User: The target is the bacterial hydroxyphenylacetyl-CoA thioesterase PaaI.

Target sequence: MTSETKASQTNQDLATACGQQMYNRDQAAQHMGIVVDGLAPGYAKLHMEIKPTMLSGHNFGHGGVTFLLADTAFAYACNSHNVANVAHTCTITFSRPVNLGDTLTAVAQEAYKASKTGLYDVEITNQQGKTVAYFRGHSYSLNRPVLESSDA

Starting minibinder: GSESEYVFKELEKRAIEILVEKGLDEEKILKVFNKIKNIYIDQYEAMKEAIEENNGDEYYPIMDEEEIKEEFASHLEDSGDDIIELMEEALEEQ

Backbone model:
């Protein structure tokens, strides 16, 4: 096994650990029933079922719920390198209605990364593979790791 | 042309002005700017296609091409400071 192969496996293990810790502490994501389907460096895939408590006053899936799913995927992707990150500017465009009982899947991917800032794209699709929204987030790195030592 | 093209041109000018003042090379600034611009355009094209596929659905607001361009231009403008910061960070790593 080459040193590059070892480094790649280490980066994958790091992304998995970071995203798992983020999710385990993410009471909002757990409350909404968000499921983590995949984690990798600069990447997260999540899904969520639209329940009656998630409907807007127009009886479509609430746009804020779609935003929350996208923002969660963005958060796990930008924190996947074991450097804590927060959101700066985030934008979303809604392209298709969301209905009760839909399963939404969000895939976040790192589009561009510098040392302290990054750019991430999140596509949200329904169970038919149709795009319901596109989200874009600019991340800002904090000067600390995601994975903290257990020592106090 | 469009509002997004205007916003890109103004952002490019602003980025050159700010980053050249900080001592960064204009040719490299333009190269990184064009890379980020293409990333933005790629998502815009995907978003436009998704919205256009939905235009026959009476349950969702219909956006014409100009409305799509205007929303994209607004998102781009709102992200201008973040884009310049990303460019500066990328250029300092070179």
């Amino acid at each position: 096994m080459t040193s590059e192969t070892k480094a790649s496996q280490t980066n994958q293990d790091l992304a998995t650990a970071c995203g798992q810790q983020m999710y385990n502490r993410d009471q909002a994501a757990q409350h909404m029933g968000i499921v983590v389907d995949g984690l990798a460096p600069g990447y997260a895939k999540l899904h969520m079922e639209i329940k009656p408590t998630m409907l807007s006053g127009h009886n479509f899936g609430h746009g804020g719920v779609t935003f929350l799913l996208a923002d969660t995927a963005f958060a796990y992707a930008c924190n996947s390198h074991n450097v804590a990150n927060v959101a700066h500017t985030c934008t979303i465009t809604f392209s298709r209605p969301v209905n009760l009982g839909d399963t939404l899947t969000a895939v976040a991917q790192e589009a561009y990364k510098a040392s302290k800032t990054g750019l991430y794209d999140v596509e949200i699709t329904n169970q038919q593979g149709k795009t319901v929204a596109y989200f874009r987030g600019h991340s800002y790195s904090l000067n600390r790791p995601v994975l903290e030592s257990s020592d106090a | 042309g469009s509002e997004s093209e205007y916003v890109f041109k103004e952002l490019e000018k602003r980025a050159i002005e700010i980053l050249v003042e900080k001592g960064l090379d204009e040719e490299k600034i333009l190269k990184v700017f064009n890379k980020i611009k293409n990333i933005y355009i790629d998502q815009y094209e995907a978003m436009k296609e998704a919205i256009e596929e939905n235009n026959g659905d009476e349950y969702y607001p219909i956006m014409d091409e100009e409305e799509i361009k205007e929303e994209f231009a607004s998102h781009l403008e709102d992200s201008g400071d973040d884009i310049i910061e990303l460019m500066e960070e990328a250029l300092e790593e070179q």

All structures and binding effects here are model predictions, not measurements.

What does F8A/I51A/H75E/S79N do to the binder?

Model: It brings a large predicted loss. Originally I51 touches target S95, H75 rests on target T91, S79 grazes that same strand, and F8 has no lasting contact. The candidate has no reliable placement on PaaI, so the cause is unclear.

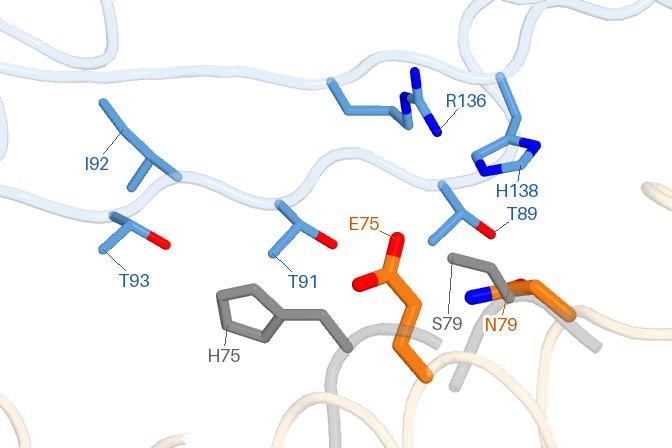
H75E and S79N near target T89, T91 and H138, with old side chains gray, new ones orange and target residues blue. Only one of the repeated predictions is pictured each time, with dashes for its possible hydrogen bonds; a bond that most other predictions lack is treated as absent in the text.

User: How about K35R/D57S/H75N/S79G?

Model: This candidate underperforms badly in silico. It alters K35, which lies against target Y112, along with H75 and S79 over the target's T91 strand. No convincing complex emerges to show which replacement matters.

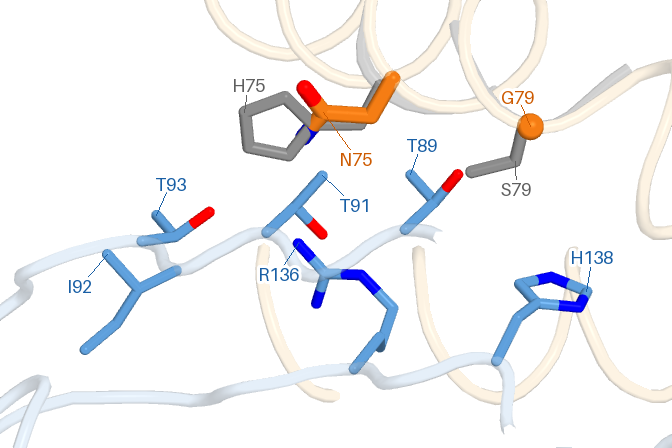
H75N and S79G beside target T89, T91 and H138.

User: And Q43E/N54E/H75Q/E85R?

Model: It is predicted to bind much more weakly. Binder Q43 hydrogen-bonds to target D121 and the F135 backbone. E43 loses both bonds and, although paired with target R136, puts a negative charge beside that aspartate. Binder E71 also releases target T93. These costs may outweigh E54's new salt bridge to target R96.

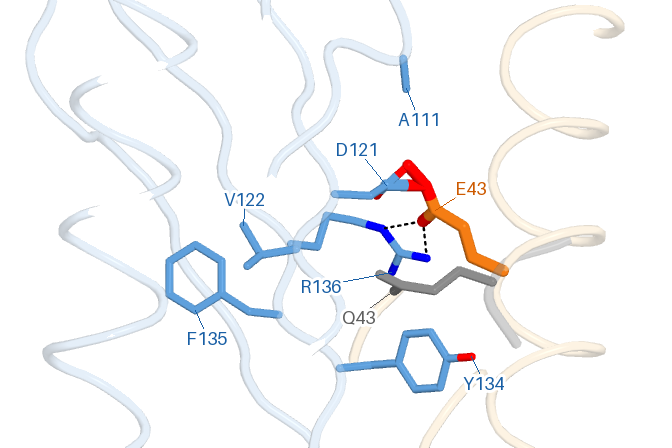
Q43E among target D121, Y134, F135 and R136.

User: What happens with V32S/I39A/D82H?

Model: That is computed to be strongly unfavorable, with no dependable bound arrangement. I39 covers target A111 and Y112, while D82 hydrogen-bonds to target H88 and T89. Alanine may be too small at 39, though its effect is not isolated.

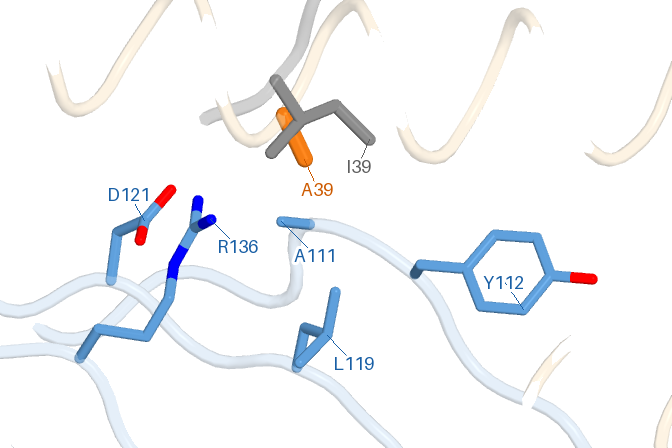
I39A near target A111, Y112 and R136.

User: What about M47I/E71N/H75E/D82A?

Model: Predicted binding is essentially unchanged, so the start remains the best design so far. I47 retains methionine's packing against target T93 and Y134. N71 and A82 give up hydrogen bonds, perhaps offset by E75 bonding to target T91 and pairing with target R136.

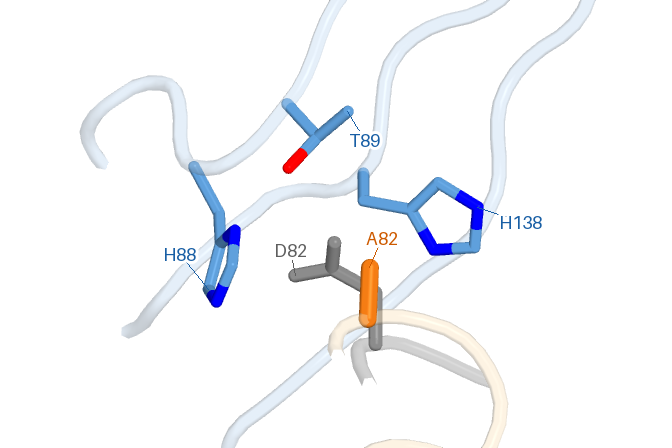
D82A beside target H88, T89 and H138.

User: How does N54I/H75R/D82A/E89D fare?

Model: It is far inferior by the score. D89 adds hydrogen bonds along target S115 to T117, and R75 bonds to target T91 and T93. However, I54 loses asparagine's bond to the target S95 backbone, and binder Q43 lets go of target Y134 and F135, suggesting that helix 2 sits less well.

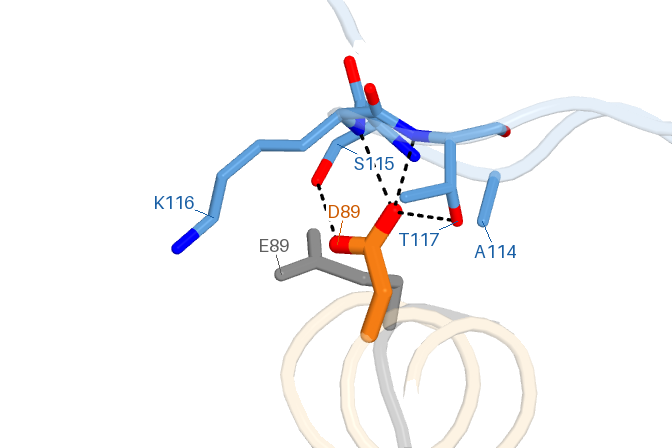
E89D with target A114, S115, K116 and T117.

User: What comes of A46G/D57H/E71D/D82Y?

Model: A predicted loss. Y82 reaches the backbone of target G118 and S139, and H57 meets target P97. Yet the shorter D71 leaves target T93, and G46 nearly loses target Y134. Glycine may also destabilize the helix.

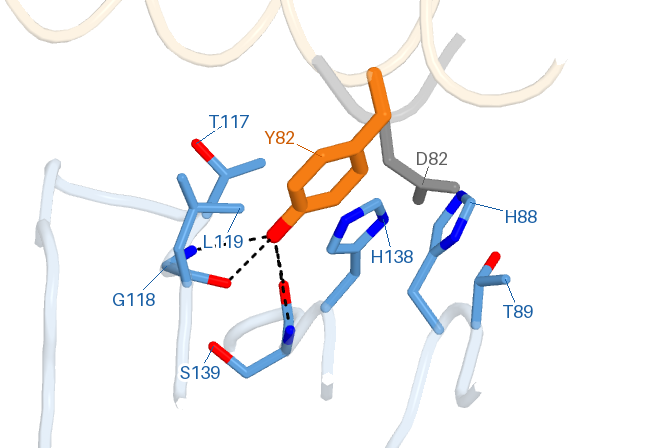
D82Y among target H88, G118, L119, H138 and S139.

User: And I39Y/L86Q/E93Y?

Model: Much weaker binding is predicted, without a trustworthy complex. Binder I39 and L86 originally share target Y112, while E93 bonds to the target S115 backbone. Added bulk at 39 or polarity at 86 could disrupt the hydrophobic packing.

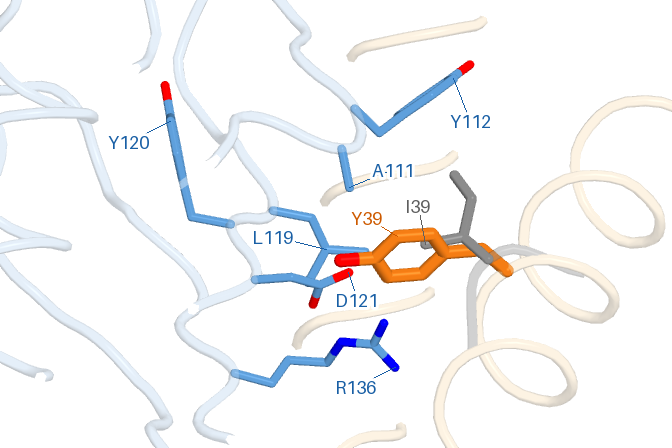
I39Y laid onto the earlier design's pose, near target A111, Y112 and L119.

User: What does N54E/D82A/E89D do?

Model: It outperforms the start in silico and becomes the best design so far, with all three replacements carried forward. E54 trades a bond to the target S95 backbone for a salt bridge with target R96. A82 sheds aspartate's hydrogen bonds but nestles against target H88 and H138, while binder E85 gains a bond to H88. D89 bonds to the backbone of target S115, K116 and T117, a loop that plausibly suits a short carboxylate. D82A/E89D also appears in a much poorer candidate, so context evidently matters.

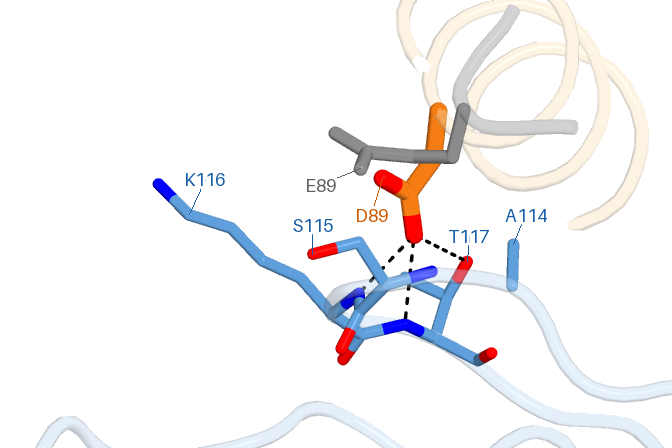
E89D alongside target A114 through T117.

User: On that background, what about M47F/E71M/E85D?

Model: The computed effect is strongly unfavorable. M71 still touches target T93 but cannot supply glutamate's hydrogen bond. D85 keeps its bond to target H88 while losing packing against T117 and Y140. F47 adds contact with target S95, apparently without compensating.

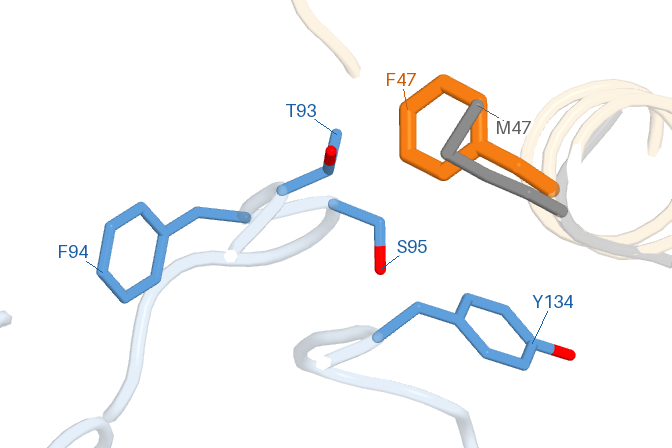
M47F near target T93, S95 and Y134.

User: How does I39K/Q43E/A50S/Y59F compare?

Model: It underperforms by a wide margin in silico. K39 bonds to the target A111 backbone but abandons Y112. E43 again exchanges its bonds to target D121 and F135 for a salt bridge with R136, probably a poor trade. S50 and F59 settle against target T131 and F60 without rescuing the candidate.

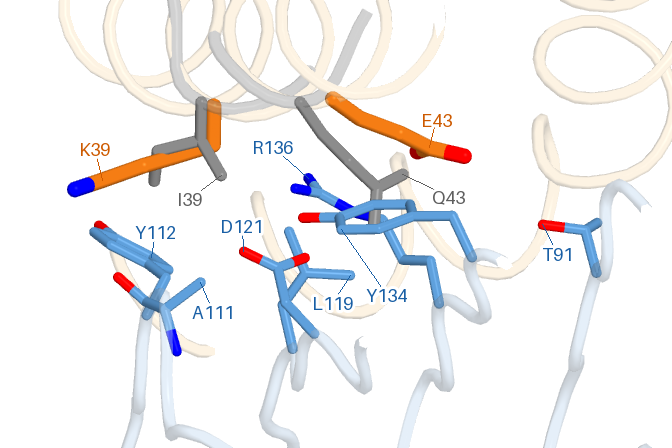
Q43E and I39K among target A111, Y112, D121 and R136.

User: And D57N/E71R/I83L/L86V?

Model: The predicted loss is large, and the binder's position is uncertain. E71 bonds to target T93, and L86 spans target Y112 and T117. Charge reversal at 71 or valine's shorter reach could be responsible.

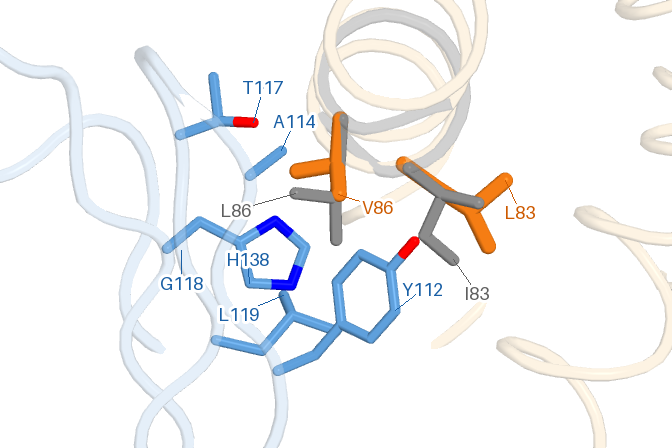
L86V and I83L near target Y112, T117 and H138.

User: What about E54A/A82W/E85Q/D89Q?

Model: By the score it is far inferior, with no credible bound structure. Alanine cannot keep E54's salt bridge to target R96. Tryptophan may crowd target H88 and H138, and glutamine may fit the target's S115 loop less well than D89.

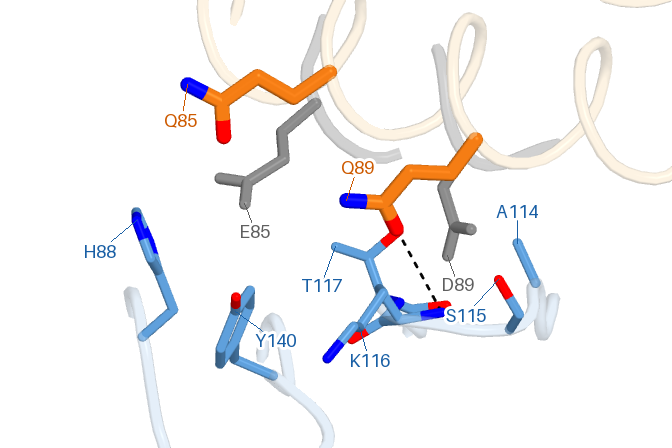
D89Q and E85Q beside target H88, S115, T117 and Y140.

User: How does K31D/A46K/M47I/E93D do?

Model: It is predicted to bind more tightly and becomes the best design so far. D93 keeps glutamate's bond to the target S115 backbone and adds one to its side chain. K46 and I47 preserve packing on target Y134, while position 31 still has no stable target contact. Elsewhere, binder D57 gains a salt bridge to target R96, and binder Y60 leaves target P97. The added polar contacts may explain the gain, but no single replacement can be credited.

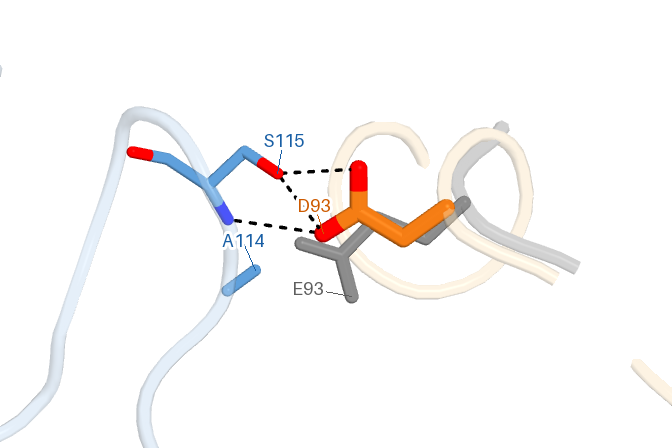
E93D with target A114 and S115.

User: With those kept, what does Y40K/Q43M/I47F/L86Y do?

Model: It is computed to be highly unfavorable, and no reliable complex results. Y40 lies against target L119 and R136 and bonds to H138, roles lysine is unlikely to fill. Methionine cannot reproduce Q43's side-chain hydrogen bonds, and rings at 47 and 86 may overfill their sites.

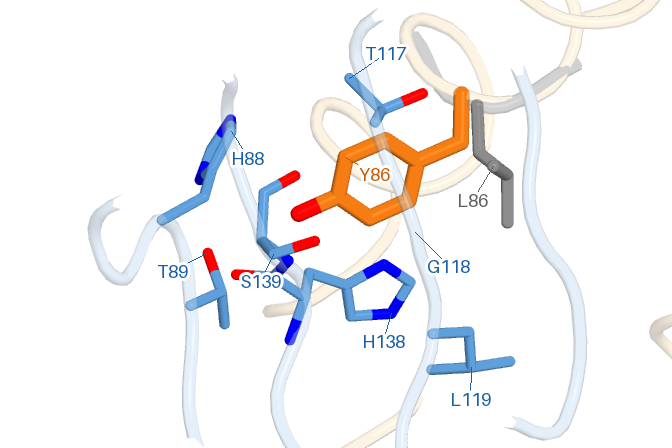
L86Y laid onto the earlier design's pose, near target T117, G118, L119 and H138.

User: Which design is best overall?

Model: The one carrying K31D/A46K/M47I/N54E/D82A/E89D/E93D. It is far superior to the start by the score, and its interface is modelled with confidence.

Final sequence: GSESEYVFKELEKRAIEILVEKGLDEEKILDVFNKIKNIYIDQYEKIKEAIEEENGDEYYPIMDEEEIKEEFASHLEDSGDAIIELMEDALEDQ

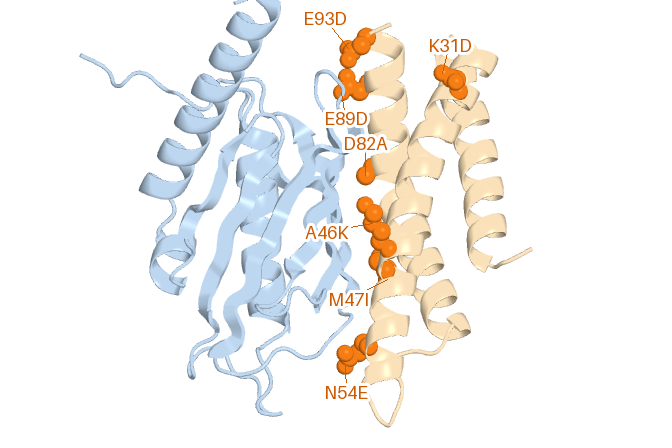
The whole final complex, with the target pale blue, the binder pale orange and side chains that differ from the start as orange spheres.

User: What does this target want from a binder?

Model: The predictions favor two helices lying across the target's strands, with acidic side chains engaging the flanking loops.

On binder helix 2, they favor hydrophobic I39 against target A111 and Y112, aromatic Y40 against target L119 and R136, and neutral Q43 bonding to target D121 and F135. Isoleucine or methionine suits position 47. Binder E53 pairs with target K130, and binder E54 and D57 with target R96.

On helix 3, they favor E71 reaching target T93, a small residue at 82, E85 bonding to target H88, and leucine at 86 against target Y112 and L119. Aspartates at 89 and 93 hold the target's S115 loop.

Candidates with an acid at 43, bulky rings at 47 or 82, or replacements of I39 or L86 all underperform in silico. Those changes always come with others, so avoiding them is a reasonable inference rather than a verdict on each one.